# Minibinder design review: a Hexamita inflata leucine-rich repeat protein

Target sequence: MQNTFEQEMVQKYLEKCQDNKLLLSKEDLSDFNFIQVLNIKQLTVLYCNSTKFIMSSLPNCLSYLHMERCGLKSIEGIQHLKLTHLNISVNDLTSISAIENMKTLTHLNVCMNNLKSIESVKGLVNLVDLDVQNTHISDISPLKELKSLQKLQLMYNHICDFSPISEHPNKASYMITVQVPVQNE

Starting binder: MKSVGEMFKDRKDVEAIIKWLKYRIKNVMEDLGIDNEELLDKLMEAIKKFAEEVSKASEEDFEKIKEKFFEVLKEILPDEDLLDYVKDLFE

Here is the predicted structure of the unmutated complex.
């Protein structure tokens, strides 16, 4: 007989799944390595301890990932996914370079992280919705060729040069106000 | 990094902040399988009232205003996951 504890844990989360979607809230994900067997397309994780979570264990069929306020310091290991929607807002990320080749992305939310750079979004030409509010960025030159953007949230950053988005067809709909001074050293 | 509650203290572009909050809350409601526009409207009205109270208050009163707001949230939001999500936006 295989590990009965693992079988019970898998069954617990299978019962939480609805229409290939799983929502987890206020759980400790450090031992959540069996998620690969949950053939889910959408995962929402809110307020979970994820400091030991292994991104490479996420199921290949996943197209929608929302991990908010999970204490994430890295998303390394996410590269195997073909996500259309990624929300990793309100975490402790300093880099999103792991998604730089994820050209399937249409919706990206990385707001309220300490990124300081969004160079990694430069090639994500299919983005229609981008939220980088409150990420400590000042250089938005990576957005220049992202002309499919319909929603763009740039508030609460350190941006003083908006020329990179001046030729964007949908710039009238962007939220670009409330820029803060660069902090003194 | 500025919290959502602190953004309202600045009184800058409050309508854009409220619109941004509505978008985020609606997304979580969809993830939870909650399709209830009346609930969303009630919640957004409570948030608007909170923002107004914060804009008029001294720094000393902020925590009291937030505590009262959390009491209102408990009355409006029956779903525990949604309640916790919204409360944590203001922590």
């Amino acid at each position: 007989m295989q590990n009965t504890f693992e079988q019970e844990m898998v069954q617990k989360y299978l019962e939480k799944c609805q229409d290939n979607k799983l929502l987890l809230s206020k759980e400790d994900l450090s031992d959540f390595n069996f998620i690969q067997v949950l053939n889910i397309k959408q995962l929402t994780v809110l307020y979970c301890n994820s400091t030991k979570f292994i991104m490479s264990s996420l199921p290949n069929c996943l197209s929608y990932l929302h991990m908010e306020r999970c204490g994430l310091k890295s998303i390394e290991g996410i590269q195997h996914l073909k996500l259309t929607h990624l929300n990793i807002s309100v975490n402790d990320l300093t880099s999103i370079s792991a998604i730089e080749n994820m050209k399937t992305l249409t919706h990206l939310n990385v707001c309220m992280n300490n990124l300081k750079s969004i160079e990694s979004v430069k090639g994500l030409v299919n983005l229609v919705d981008l939220d980088v509010q409150n990420t400590h960025i000042s250089d938005i030159s990576p957005l220049k060729e992202l002309k499919s953007l319909q929603k763009l949230q740039l508030m609460y950053n350190h941006i003083c040069d908006f020329s990179p988005i001046s030729e964007h067809p949908n710039k009238a709909s962007y939220m670009i106000t409330v820029q803060v001074p660069v902090q003194n050293e | 990094m500025k919290s959502v509650g602190e953004m309202f203290k600045d009184r800058k572009d409050v309508e854009a902040i409220i619109k941004w909050l509505k978008y985020r809350i609606k997304n979580v409601m969809e993830d939870l399988g909650i399709d209830n526009e009346e609930l969303l409207d009630k919640l957004m009205e409570a948030i608007k009232k909170f923002a107004e109270e914060v804009s008029k208050a001294s720094e000393e009163d902020f925590e009291k205003i937030k505590e009262k707001f959390f009491e209102v949230l408990k009355e409006i939001l029956p779903d525990e996951d949604l309640l916790d999500y919204v409360k944590d936006l203001f922590e």

Nothing here was measured; all structures and binding effects are computational predictions.

## M to L at position 7, L to F at position 89

The short version for these swaps: likely no change in binding. In the binder's helix 1, M7 had rested against target Y156, which L7 only grazed. In helix 5, L89 had brushed target E68, and F89 found no lasting partner. Binder M1 picked up Y156, possibly compensating. Neither swap was kept.

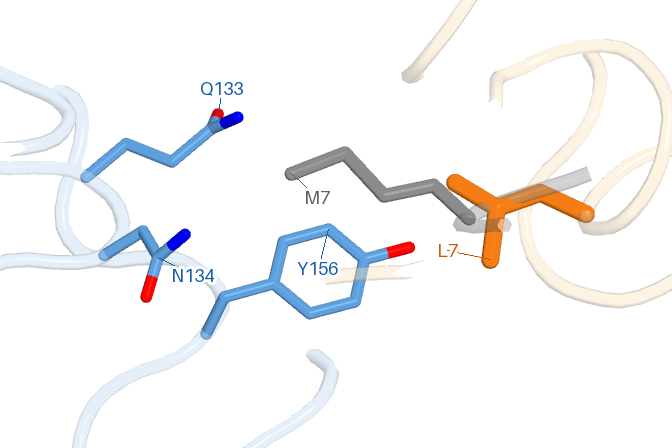
M to L at position 7 near target Q133, N134 and Y156, with the old side chain gray, the new one orange and target residues blue. Throughout, dashed lines are the polar contacts of just the one model drawn; some don't hold up in repeat predictions, and the text doesn't count them.

## M to Q at position 1, V to Y at position 28

This candidate was predicted to underperform its parent sequence. The binder's N-terminal M1 had packed against target M112, whereas polar Q1 only skimmed target N134 and H136. In helix 2, Y28 leaned on target L46, which V28 had hardly reached. Either the lost methionine pairing or the bulkier ring could have been responsible, and both swaps were dropped.

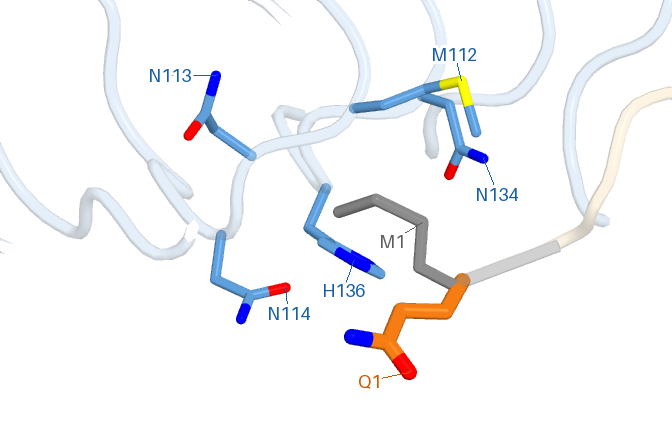
M to Q at position 1, with target M112, N113, N114, N134 and H136.

## D to E at position 31

This swap made predicted binding stronger. From helix 2, D31 had hydrogen-bonded to Q42, T44, Y64 and H66 on the target's strands. E31 gave up Q42, kept the other bonds and added packing against H66, while binder N27 gained a hydrogen bond to target Y64. The extra methylene probably let the carboxylate settle better among these polar groups. This candidate became the parent sequence.

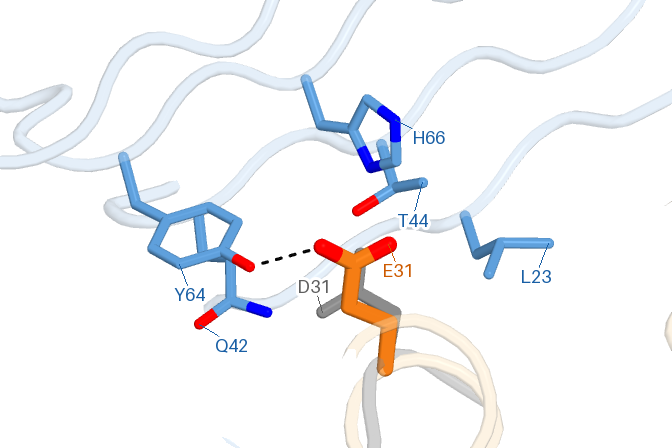
D to E at position 31, with target L23, Q42, T44, Y64 and H66.

## D to Y at position 10, V to H at position 28

Binding was examined for this pair, and the prediction was a large loss relative to the parent sequence. Binder D10, in helix 1, had hydrogen-bonded to target Y156, and V28 had lain lightly against target L46 and H66. The candidate could not be placed reliably on the target, so no new contacts could explain the loss or assign it to either swap. Both were discarded.

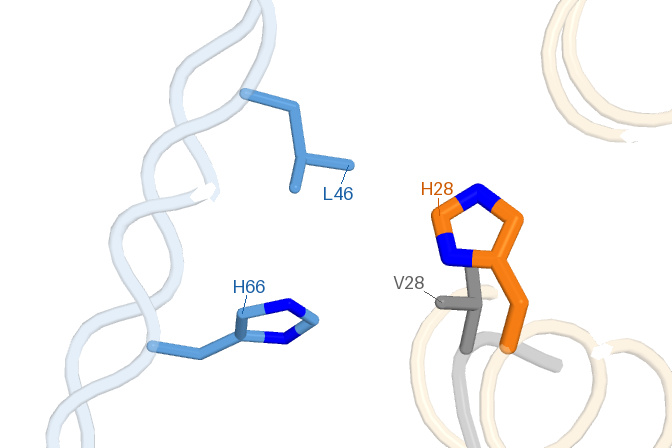
V to H at position 28, with target L46 and H66.

## K to I at position 2, Y to R at position 23

The entry for these swaps read as a predicted improvement on the parent sequence. In the binder's opening loop, K2 had made only glancing contact with target M112 and N134; hydrophobic I2 packed against target Y156. In helix 2, R23 replaced tyrosine's hydrogen bond to target D129 with a salt bridge, and also lay against target K151 despite their shared positive charge. Either swap could have supplied the gain, and both entered the parent sequence.

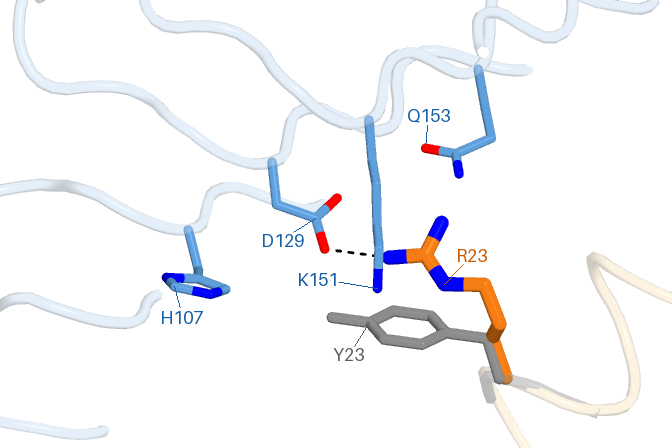
Y to R at position 23, with target H107, D129, K151 and Q153.

## W to Q at position 20

Under this swap, predicted binding was worse. In helix 2, W20 had hydrogen-bonded to target D131 and packed against target Q133 and Q153. Q20 offered only a hydrogen bond to Q133, and binder M7 lost its backbone bond to target Y156. A small amide apparently could not replace an indole, which both covers surface and donates a hydrogen bond. W20 stayed.

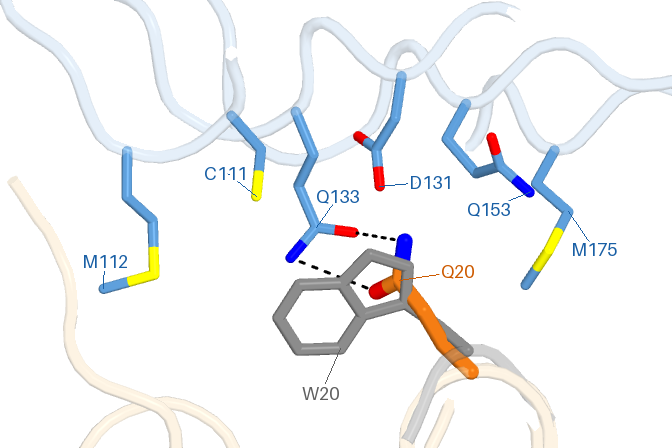
W to Q at position 20, with target C111, M112, D131, Q133, Q153 and M175.

## E to S at position 31

In short, binding was likely much worse with this swap. Binder S31 still bonded to and touched target T44, but lost the Y64 and H66 contacts that E31 had made. Serine was probably too short to span the site. New hydrogen bonds from binder D84 and D88 to target Y47 did not make up the difference, and E31 was retained.

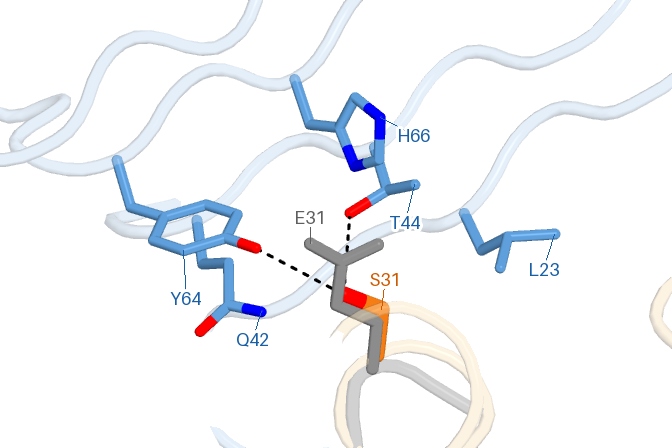
E to S at position 31, with target L23, Q42, T44, Y64 and H66.

## E to D at position 31, Y to V at position 85

The binder carrying these swaps fell short of the parent sequence in modelled binding. D31 kept the hydrogen bonds but no longer packed against target H66. In helix 5, Y85 had contacted target L46, Y47 and E68, with a hydrogen bond to E68; the smaller V85 held only Y47. Because aspartate had already been the less favored residue at 31, valine's share of the loss was unclear. Neither was carried forward.

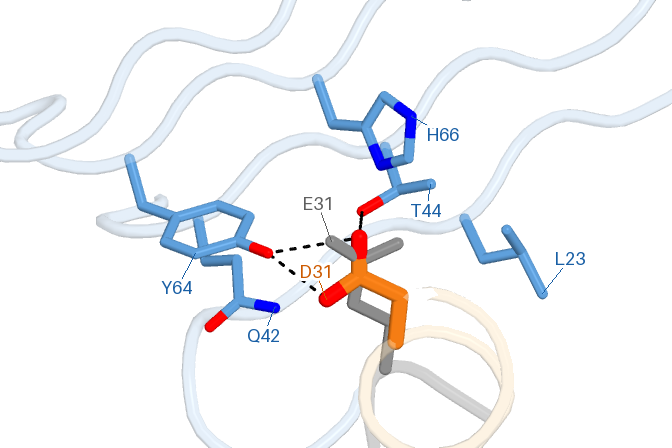
E to D at position 31, with target L23, Q42, T44, Y64 and H66.

## E to L at position 31

This swap made computed binding far weaker. Binder L31 packed against target Y64 but could form none of glutamate's hydrogen bonds to T44, Y64 and H66, and binder N27 lost its bond to Y64 as well. Together with the aspartate and serine results, this suggested that the site needed both reach and hydrogen-bond acceptors. The parent sequence was unchanged.

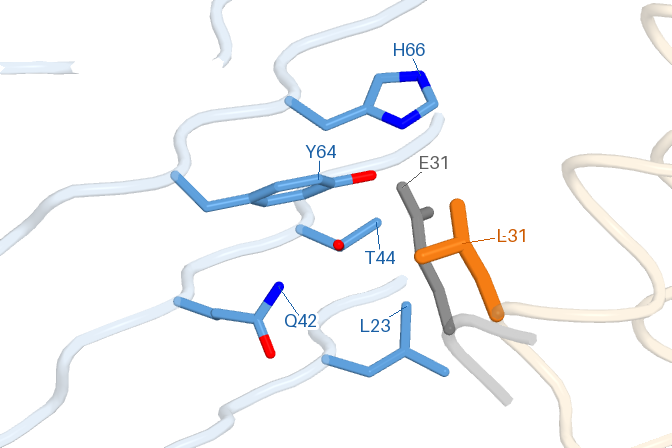
E to L at position 31, with target L23, Q42, T44, Y64 and H66.

## M to L at position 7, K to F at position 12

For this candidate, the binding prediction was a large loss against the parent sequence. Binder L7 still packed against target Y156 but lacked M7's backbone hydrogen bond to it, and binder I2 lost contact with that ring. F12, in a binder loop, touched target V178 just as K12 had. L7 had been tolerated earlier with a different partner and parent sequence, and the contacts did not clearly account for so steep a drop. Both swaps were dropped.

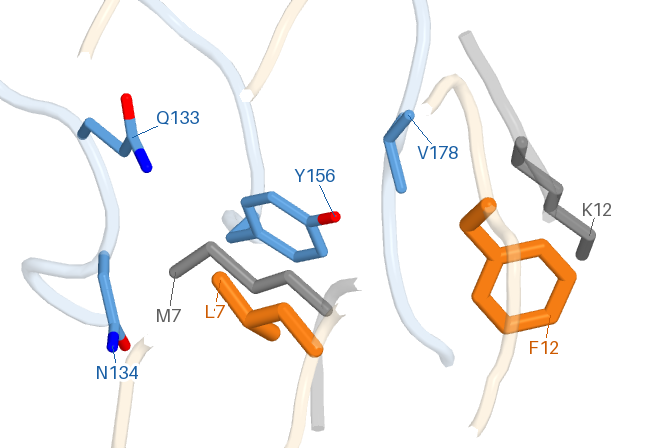
M to L at position 7 and K to F at position 12, with target Q133, N134, Y156 and V178.

## L to M at position 32, A to S at position 51

This pair went down as a predicted improvement over the parent sequence. In helix 2, M32 packed against target L23, as L32 had. Position 51, in helix 3, had no persistent target contact before or after, while binder M1 gained packing against target N114. Flexible methionine may have fitted L23 better, but the contacts left the gain largely unexplained. Both swaps joined the parent sequence.

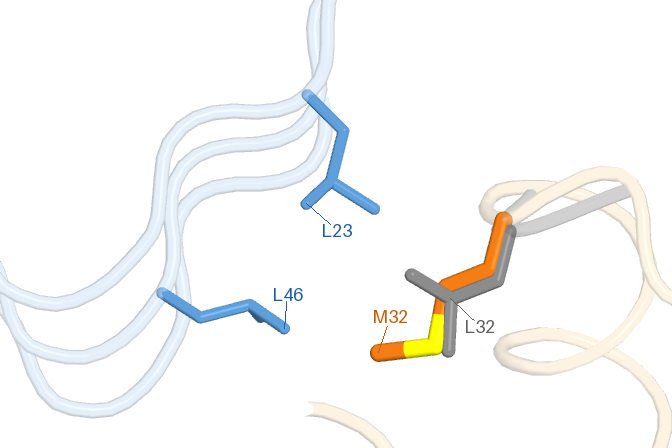
L to M at position 32, with target L23 and L46.

## I to L at position 17, S to P at position 58

With these swaps, predicted binding was essentially unaffected. In helix 2, I17 had packed against target Y156, and L17 lost that contact. Loop position 58 did not engage the target as either serine or proline. Binder D13 gained packing against target T177, which may have offset the loss. The parent sequence stood.

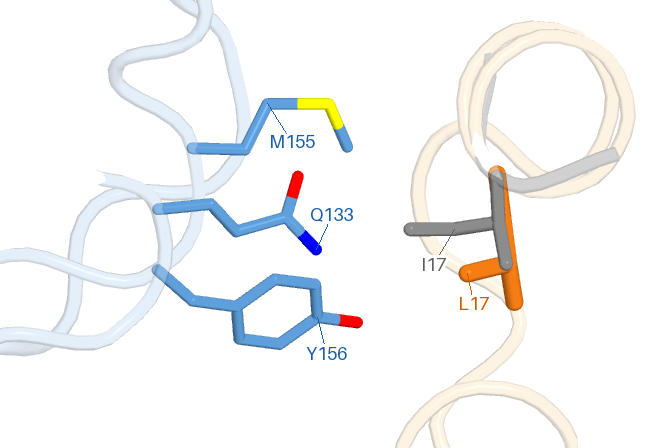
I to L at position 17, with target Q133, M155 and Y156.

## V to Y at position 28, D to Q at position 84

The short version for this pair: likely worse binding. Binder Y28 again reached target L46. In helix 5, D84 had formed a salt bridge with K26 in a target loop; neutral Q84 gave that up and packed against target Y47 instead. The lost charge pair was a plausible cause, but Y28 had also appeared in an earlier unfavorable candidate. Neither swap was kept.

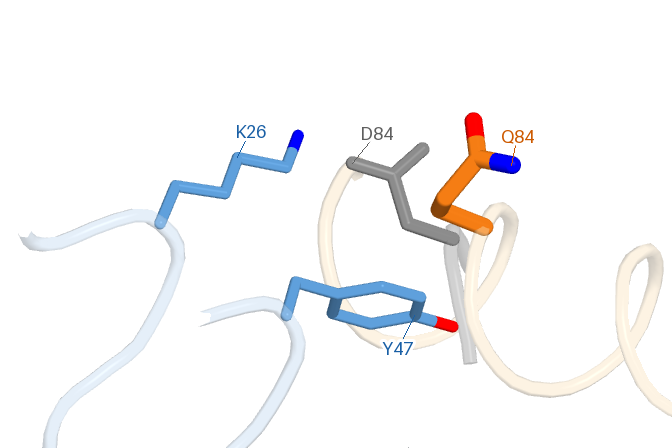
D to Q at position 84, with target K26 and Y47.

## M to E at position 7, N to V at position 27

This candidate was predicted to underperform the parent sequence badly. Binder M7 had packed against target N134 and Y156, and N27, in helix 2, had hydrogen-bonded to target Y64. No dependable bound arrangement emerged, so the cause remained uncertain: E7 put a charge at a packing position, while V27 removed a hydrogen-bonding amide. Both were discarded.

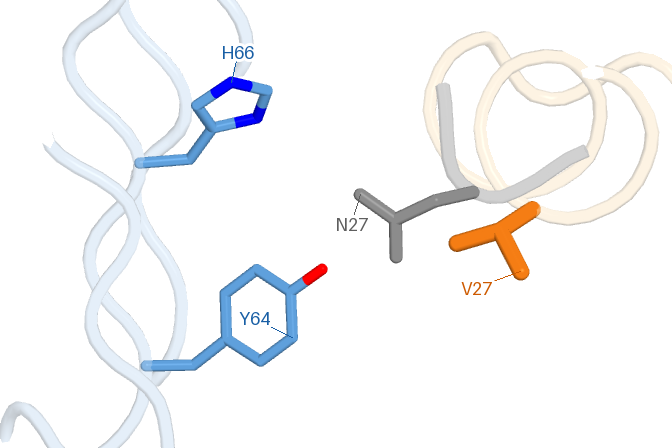
N to V at position 27, laid onto the parent sequence's pose, with target Y64 and H66.

## W to S at position 20

This swap made modelled binding weaker. Binder S20 hydrogen-bonded to target Q153 but lost tryptophan's bond to D131 and its packing on Q133 and Q153. Binder M1 and M7 also lost contact with target N134. As with glutamine, a substitute hydrogen bond seemed a poor trade for the broad ring, and W20 was retained.

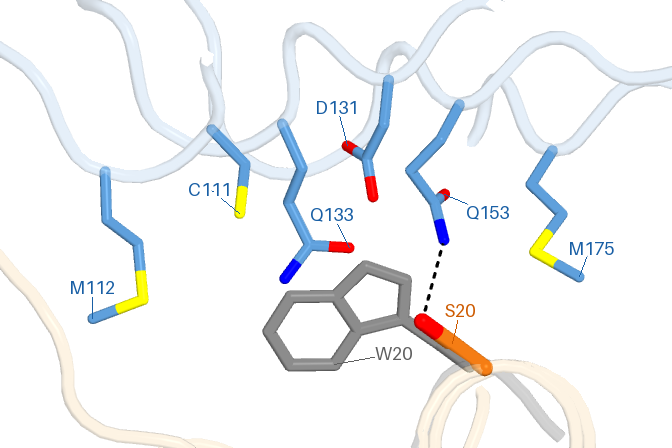
W to S at position 20, with target C111, M112, D131, Q133, Q153 and M175.

## I to M at position 2, A to G at position 16

Binding for this pair was predicted to be on a par with the parent sequence. Binder M2 preserved I2's backbone bond to target N134 and its packing against Y156, suggesting that either hydrophobic side chain could serve. In helix 2, G16 lacked the methyl that A16 had set against target M155, and only grazed M155 and M175. Neither swap was adopted.

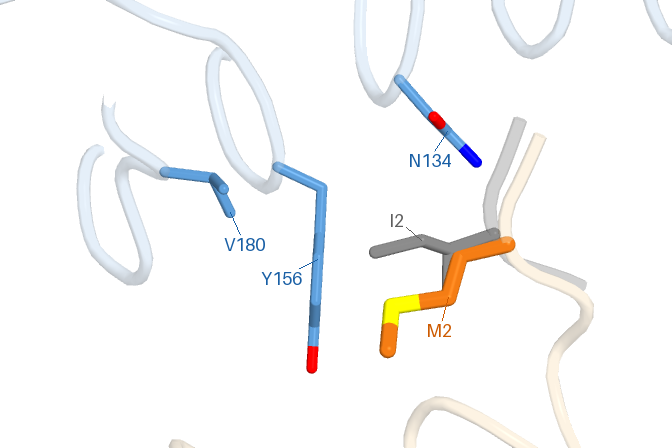
I to M at position 2, with target N134, Y156 and V180.

## The final design

The best design carried K to I at position 2, Y to R at position 23, D to E at position 31, L to M at position 32 and A to S at position 51. It was predicted to bind far better than the starting binder, with a confidently modelled interface.

Final binder: MISVGEMFKDRKDVEAIIKWLKRRIKNVMEEMGIDNEELLDKLMEAIKKFSEEVSKASEEDFEKIKEKFFEVLKEILPDEDLLDYVKDLFE

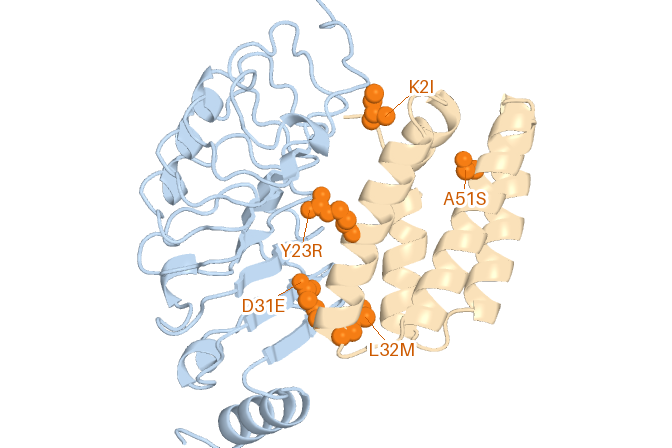
The final complex, with the target pale blue, the binder pale orange and side chains that differ from the start as orange spheres.

## What this target wants

The clearest preferences lay on the binder's helix 2. The predictions favored a long acidic side chain, glutamate, at position 31 against target T44, Y64 and H66, and tryptophan at 20 against target D131, Q133 and Q153. They disfavored shortening position 31, making it hydrophobic, or putting a smaller polar residue at 20.

Support elsewhere came from paired swaps and was less certain. The favored design placed R23 by target D129, N27 by target Y64 and M32 on target L23. Its hydrophobic M1, I2 and M7 covered the target loops around M112, N134 and Y156, while in helix 5, acidic D84 met target K26 and aromatic Y85 met target Y47 and E68. The predictions argued for caution with polar or charged residues at 1 and 7, rings at 10, 12 and 28, and any swap that removed the hydrogen bond at 27, the charge at 84 or the ring at 85.